# Reading the interface between a nanobody and a phage tail protein

The target was a phage tail protein from Providencia.

Target sequence, possibly a single domain: MAKAKKSNLRDLALSAERSFRTKEIIIPEWDDADVIIREPSIKARMDHQALLDSAGDKELSAIEQTELNIKADVILLIDVLLDKDKEPVFKISDSDAVFETYGPVHSRILNAAFELTMTAEVAKKKLETP

Starting nanobody, numbered sequentially rather than by an antibody scheme: EVQLVESGGGVVQPGRSLRLSCAASGFDSGYLGDHWVRQAPGKGLEWIGNIFESGSTNYNPSLKSLVTISRDDSTNTLYLQMNSLRAEDTAIYYCARIGYPTPGSPEYFTSWGKGTLVTVSS

Predicted structure:
């Protein structure tokens, strides 16, 4: 018997699995760990921007600005990095530890997440607009 | 800064194939991927497709069966293979690079080449 046609559209529309593009990658630096990368959620992007904006009009040194930028990027990293069971690798409470170990692997993970956001539709809109 | 230079354009007969090149030099932090875009006479810009730093590709659905994008990392050169060319494929073909300027930047930036003309004419 085929599965009943009734899929609550509200439930489908709220499902993260059905609302986010993902891809699997292997992280050689983490003993070839299999991880799942998800495109950033709107909430994570908003929280990222809010942290960047929290400095307001303060004059930050170059080092302070770099630290703020990396702290903001950690918000995105925690949001996008899942294990093979689609569970978050990190929690918000891990933010300081992730910041202290932030390096090329984490940048590569974020780049993979941003690639998922640059779909054909997004690229067409960006590049076809004069 | 990155500089992009397209080449390989010219006059070609309908039904033939053509491969365009885009040589990139220089460096952009935050490089994400390279794109091909074309503009037919009197028309707007039309996105053809891209290839990301990872090697993944995306294509305009209307052109997907006609084009292939590839990159040779050893020469930092982007390619566009076009097959079964038609008169309506006559256009200036541009390459463009998208990246983000620094870690944490919320905005992407775009660098454009100057274009190479392809004329499909019997």
């Amino acid at each position: 018997m085929a599965k009943a046609k009734k899929s609550n559209l509200r439930d489908l529309a709220l499902s993260a699995e059905r609302s986010f593009r993902t891809k699997e990658i292997i992280i050689p630096e983490w003993d070839d760990a299999d991880v799942i990368i998800r495109e950033p959620s709107i909430k994570a992007r908003m929280d990222h921007q809010a942290l960047l904006d929290s400095a307001g009009d303060k004059e930050l040194s170059a080092i302070e600005q770099t630290e703020l930028n990396i702290k903001a990027d950690v918000i995105l990293l925690i949001d996008v990095l899942l294990d093979k069971d689609k569970e978050p690798v990190f929690k918000i409470s891990d933010s300081d530890a992730v910041f202290e170990t932030y390096g090329p692997v984490h940048s590569r993970i974020l780049n993979a997440a941003f690639e998922l956001t640059m779909t054909a539709e997004v690229a067409k809109k960006k590049l076809e607009t004069p | 800064e990155v500089q992009l230079v397209e080449s390989g354009g010219g006059v070609v007969q309908p039904g033939r194939s053509l491969r365009l090149s885009c040589a990139a030099s220089g460096f952009d932090s935050g490089y994400l991927g390279d794109h091909w875009v074309r503009q037919a006479p009197g028309k707007g810009l039309e996105w053809i497709g891209n290839i990301f730093e990872s090697g993944s590709t995306n294509y305009n659905p209307s052109l997907k069966s006609l084009v292939t994008i590839s990159r040779d990392d050893s020469t930092n050169t982007l390619y566009l293979q076009m097959n079964s060319l038609r008169a309506e494929d006559t256009a200036i073909y541009y390459c463009a690079r998208i990246g983000y300027p620094t870690p944490g930047s919320p905005e992407y930036f775009t660098s454009w080449g100057k274009g190479t003309l392809v004329t499909v004419s019997s």

Every structure and binding effect described here was computed, not measured.

## Step 1: G33S and P106F

Binder G33, in CDR1, had no steady contact with the target, and P106, in CDR3, only grazed target Q49. The G33S/P106F variant was predicted to form a far tighter complex than the starting nanobody, and it became the working design.

S33 brushed target M118, while F106 settled against the target's helical residues I42, R45 and M46. An aromatic ring suits these side chains, including the hydrocarbon stretch of arginine, although the two substitutions were never tested apart.

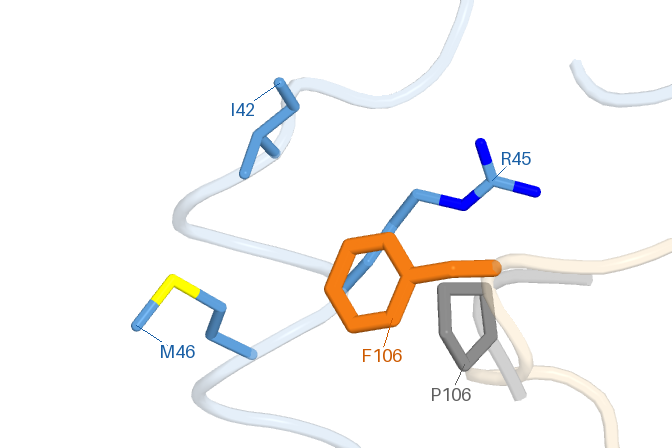
P106F beside target I42, R45 and M46, with the old binder laid onto the new pose (old side chain gray, new orange, target residues blue). Throughout, dashed lines are the polar contacts of just the one model drawn; some don't hold up in repeat predictions, and the text doesn't count them.

## Step 2: L32Y and F52Y

Binder L32 grazed target F114, and F52, in CDR2, rested against target E115 and M118. With L32Y and F52Y, the modelled binder appeared to bind far less tightly, so neither was kept.

The variant could not be placed reliably on the target. Extra bulk at 32 or a partly buried hydroxyl at 52 might have been responsible.

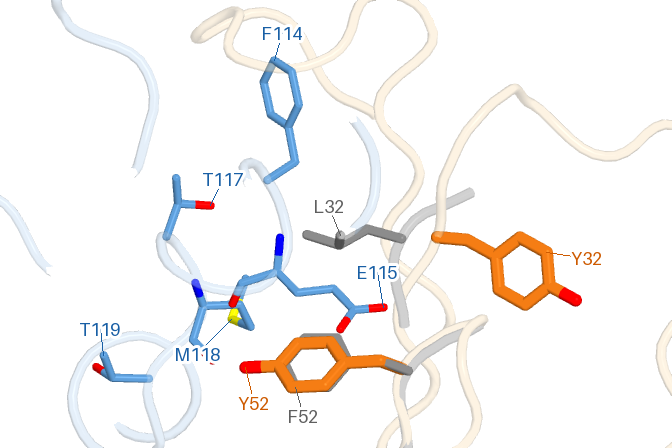
F52Y and L32Y laid onto the earlier pose, near target F114, E115 and M118.

## Step 3: N58E, F109S and T110V

Binder N58, in CDR2, lightly touched target M118. In CDR3, F109 had no steady partner and T110 skimmed target K126 and L127. Carrying N58E, F109S and T110V, the binder was expected to attach far less firmly, and the working design stood.

No dependable pose emerged to explain why. The new charge may have been unwelcome, or F109 may have supported its loop from within.

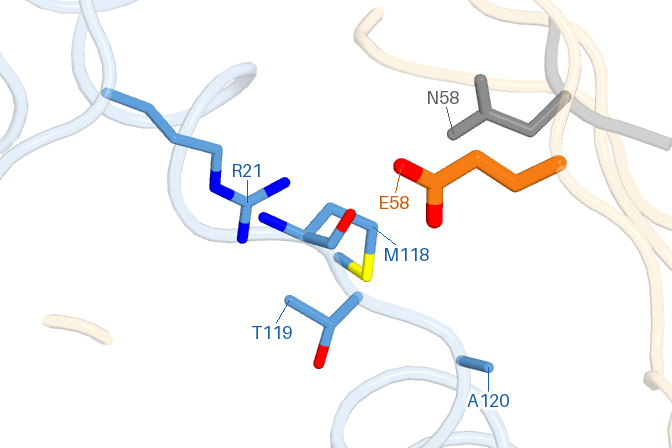
N58E with target R21, M118, T119 and A120.

## Step 4: L32I, H35L and S105E

Binder L32 brushed target F114, H35 in CDR1 lay against target M118 and L127, and the backbone of S105 in CDR3 hydrogen-bonded to target R45. Swapping in L32I, H35L and S105E left a far weaker binder in the prediction, and the set was dropped.

Its placement was uncertain, so any pairing of E105 with target R45 remained unknown. Branched leucine may have fitted poorly where the flat histidine ring had been.

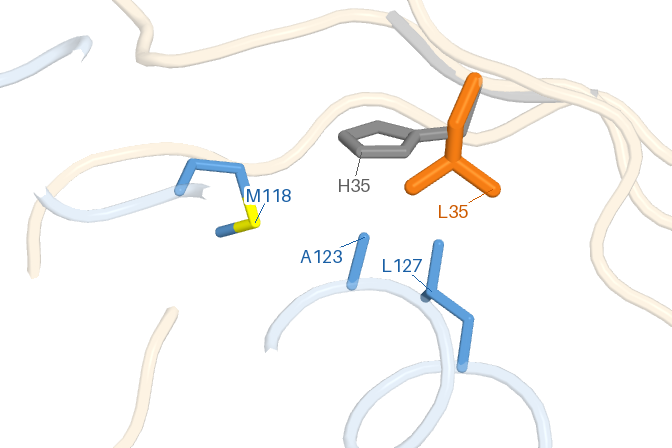
H35L laid onto the earlier pose, beside target M118, A123 and L127.

## Step 5: G99R, T102N and T110V

In the binder's CDR3, G99 and T102 had no steady target contacts, while T110 skimmed target K126 and L127. Compared with the working design, G99R, T102N and T110V were predicted to enhance affinity greatly. All three were carried forward.

N102 now leaned on target H48, R99 found no steady partner, and V110 grazed target L127. These modest changes did not fully explain the gain; replacing a flexible glycine may also have steadied the loop. T110V had appeared in step 3 as well, showing that a group's result need not describe each member.

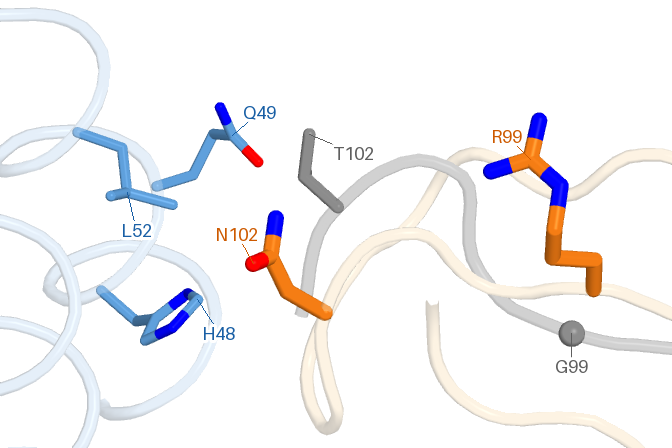
T102N and G99R with target H48, Q49 and L52.

## Step 6: F52W, N102G and E107D

Binder F52 now covered target F114, E115 and M118, N102 met target H48, and E107 in CDR3 had no steady contact. The complex with the F52W/N102G/E107D variant was computed to be far less tight, and it was set aside.

The pose shifted. W52 missed target F114, G102 let go of target H48, and binder H35 and N58 lost their hold on target M118. D107 formed a salt bridge with target K126, apparently too little to offset those losses.

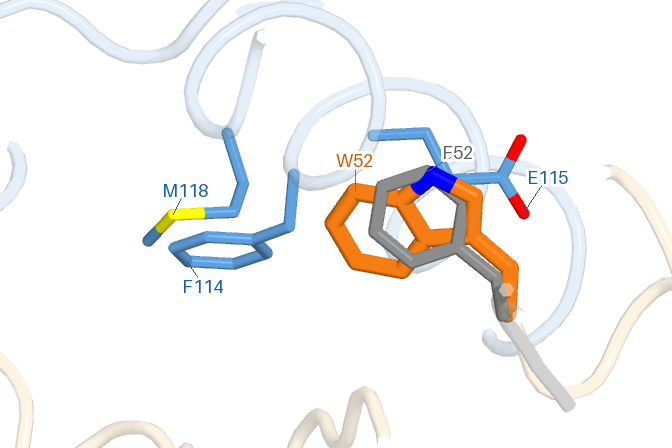
F52W beside target F114, E115 and M118.

## Step 7: L32Y, E53Q and F106L

Binder L32 grazed target F114, E53 in CDR2 had no steady partner, and F106 pressed against target R45 and M46. With L32Y, E53Q and F106L, the binder appeared in the model to bind far less tightly, so the working design stayed.

Y32 still only grazed target F114, and Q53 gained nothing. L106 kept target R45 but lost M46, suggesting that leucine covered this helix less well than the ring did.

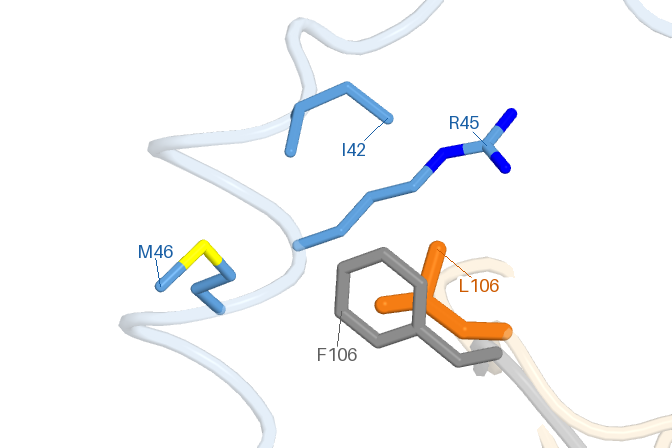
F106L beside target I42, R45 and M46.

## Step 8: S29F, N102A and P103F

Binder S29, in CDR1, had no steady contact, while in CDR3 N102 rested on target H48 and P103 on target L76. Carrying S29F, N102A and P103F, the binder was predicted to attach far less firmly and was not kept.

Neither F29 nor A102 engaged the target steadily. F103 reached target L110, N111 and F114, and its backbone hydrogen-bonded to target H48. Meanwhile, binder Y31 lost target N111 and F114, and binder F52 also lost F114. The new ring may simply have displaced existing ones.

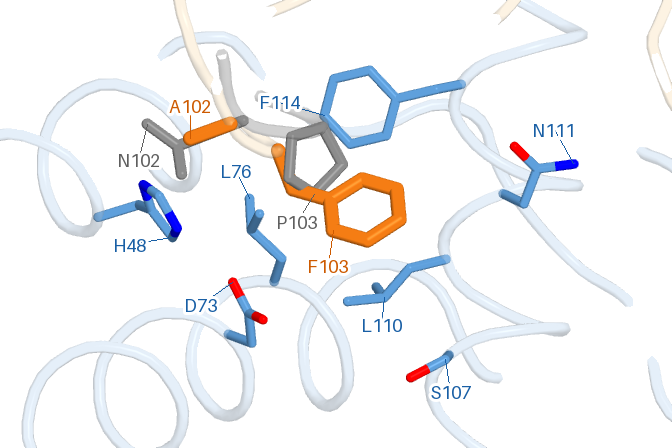
P103F and N102A with target H48, L76, L110, N111 and F114.

## Step 9: Y31F and P103N

Binder Y31, in CDR1, lay against target N111 and F114, and P103 against target L76. With Y31F and P103N swapped in, predicted binding ended up far weaker, and both were discarded.

F31 kept tyrosine's partners and added target E115, but N103 only brushed target Q49. The backbone bond from binder G104 to target R45 disappeared, as did the contact between binder F52 and target F114. Proline may have supplied both a nonpolar surface and a useful bend in the loop.

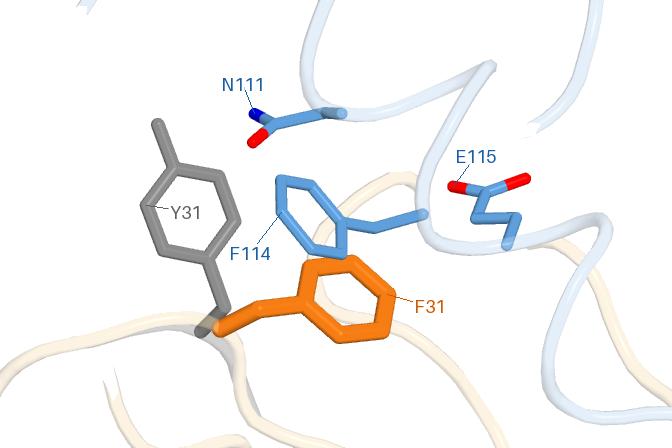
Y31F beside target N111, F114 and E115.

## Step 10: S54H and F106E

Binder S54, in CDR2, hydrogen-bonded to target E115, and F106 covered target R45 and M46. Relative to the working design, S54H and F106E were predicted to reduce affinity sharply and went no further.

H54 merely grazed target E115, while E106 lay against target Q49 instead of pairing with R45. Binder Y31 gained a hydrogen bond to target E115 and W47 traded contacts, but binder N58 and I98 lost their hold on target M118. Charge seemed a poor replacement for aromatic packing, though losing serine's bond may also have mattered.

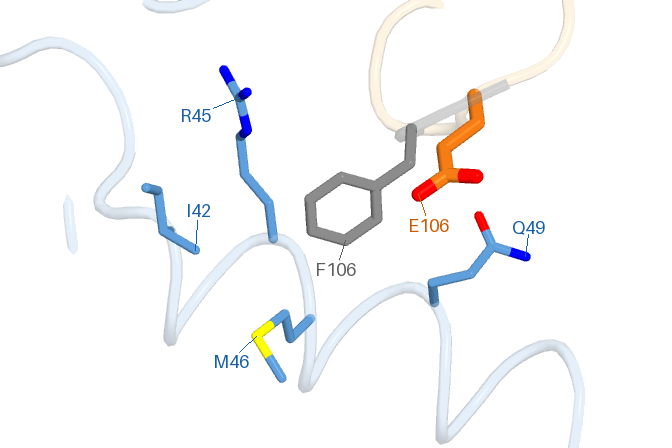
F106E with target I42, R45, M46 and Q49.

## Step 11: Y31A, S54G and G104D

Binder Y31 touched target N111 and F114, S54 hydrogen-bonded to target E115, and the G104 backbone bonded to target R45. The Y31A/S54G/G104D variant formed a far looser predicted complex, leaving the working design unchanged.

No trustworthy pose was found. Removing a ring and a hydrogen-bonding hydroxyl while restricting a glycine backbone could have weakened several sites at once.

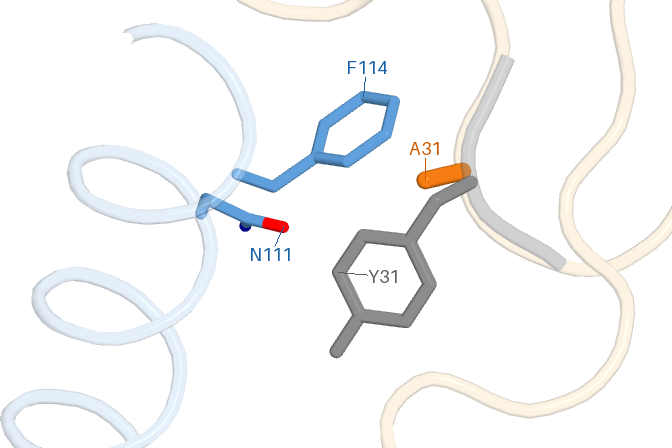
Y31A laid onto the earlier pose, beside target N111 and F114.

## Step 12: G104S and Y108W

In the binder's CDR3, G104 bonded through its backbone to target R45, and Y108 leaned on target K126. With G104S and Y108W, modelled binding appeared far less tight, and the pair was dropped.

S104 hydrogen-bonded to target Q49 instead of R45, and W108 spread across target M118, V122 and K126. Binder W47 and P103 also gained contacts, but F52 lost target F114 and F106 lost target M46. The added contacts were plausibly worth less than those given up.

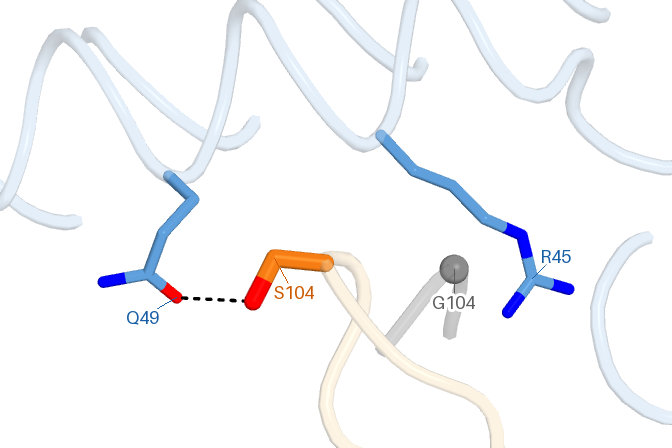
G104S with target R45 and Q49, the old binder laid onto the new pose.

## Step 13: F52N, Y59N and Y108H

Binder F52 covered target F114, E115 and M118, Y59 in CDR2 brushed target A120, and Y108 met target K126. Carrying F52N, Y59N and Y108H, the binder was expected to hold on far less firmly, so none was retained.

Its position on the target was unresolved. Replacing three large aromatics with smaller, more polar side chains probably removed useful nonpolar surface.

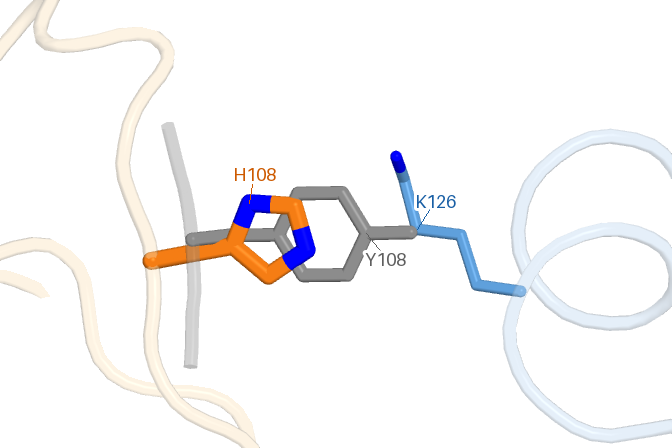
Y108H laid onto the earlier pose, beside target K126.

## Step 14: Y59W, I98Q and F106W

Binder Y59 grazed target A120, I98 in CDR3 nestled among target M118, K126 and L127, and F106 rested on target R45 and M46. Swapping in Y59W, I98Q and F106W gave a far weaker predicted binder, and the working design stood.

In a shifted pose, W59 still grazed target A120, Q98 only brushed target M118, and W106 met target I42 and R45. Despite gains elsewhere, binder Y31 and F52 both lost target F114. Polar glutamine likely suited isoleucine's largely nonpolar niche poorly, though either tryptophan could have contributed.

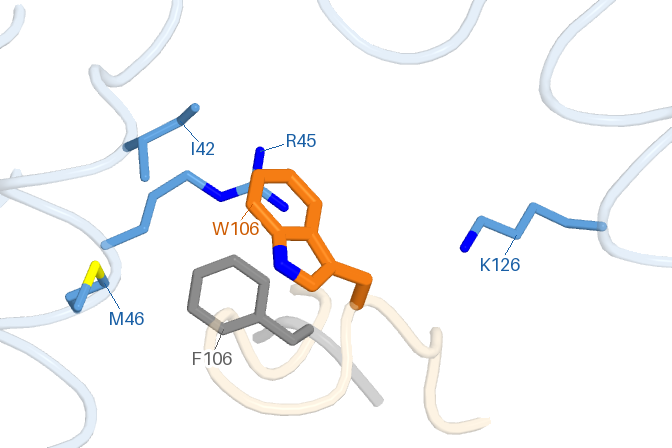
F106W with target I42, R45, M46 and K126.

## Step 15: S33T, N58M and Y100L

Binder S33 brushed target M118, and N58 hydrogen-bonded to that residue's backbone. Y100, in CDR3, lay against target F114 and M118 and hydrogen-bonded to target K126. Against the working design, S33T, N58M and Y100L were predicted to reduce affinity and were not kept.

T33 and M58 both pressed on target M118, with M58 also reaching target T119. L100 retained only target F114, which binder F52 lost. Methionine and leucine could not reproduce the hydrogen bonds, and the extra packing apparently fell short of replacing them.

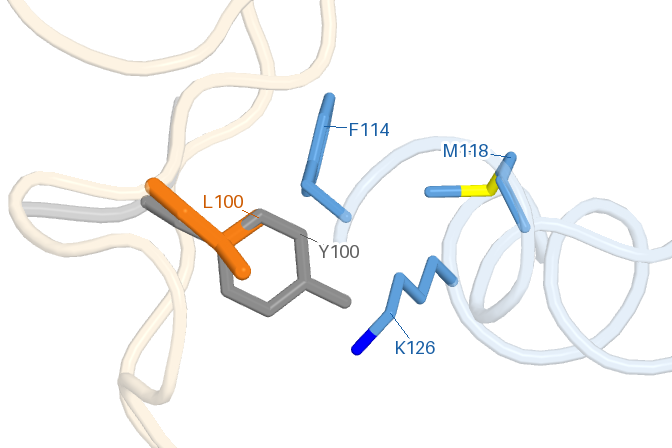
Y100L beside target F114, M118 and K126.

## The final design

The best design came from step 5 and carried G33S, G99R, T102N, P106F and T110V. It was predicted to bind far more tightly than the start, with a confidently modelled interface.

Final sequence: EVQLVESGGGVVQPGRSLRLSCAASGFDSGYLSDHWVRQAPGKGLEWIGNIFESGSTNYNPSLKSLVTISRDDSTNTLYLQMNSLRAEDTAIYYCARIRYPNPGSFEYFVSWGKGTLVTVSS

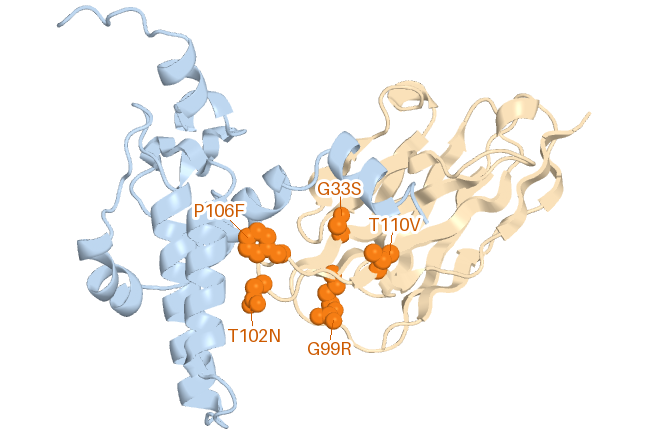
The final complex, with the target pale blue, the binder pale orange and the side chains that differ from the start as orange spheres.

## What this target wants from a binder

The predictions favored aromatic and nonpolar cover for target F114, M118 and L127. Binder Y31, F52 and Y100 gathered around F114, while H35 and I98 spanned M118 and L127. Framework residues V37, L45, W47 and W112 extended that cover toward the target's C-terminus, and Y108 lay on target K126. Hydrogen bonds ran from binder S54 to target E115, N58 to the target M118 backbone, and Y100 to target K126.

In CDR3, the predictions favored N102 against target H48, P103 against target L76, and the G104 and S105 backbones bonded to target R45. Phenylalanine at 106 covered target R45 and M46; variants with leucine, glutamate or tryptophan there all lost M46.

Because substitutions came in groups, these preferences remain inferences. The predictions argued against putting polar side chains at the nonpolar sites, removing hydrogen-bonding groups, or replacing binder P103 and G104. They also disfavored extra bulk that gained new contacts while separating binder F52 from target F114.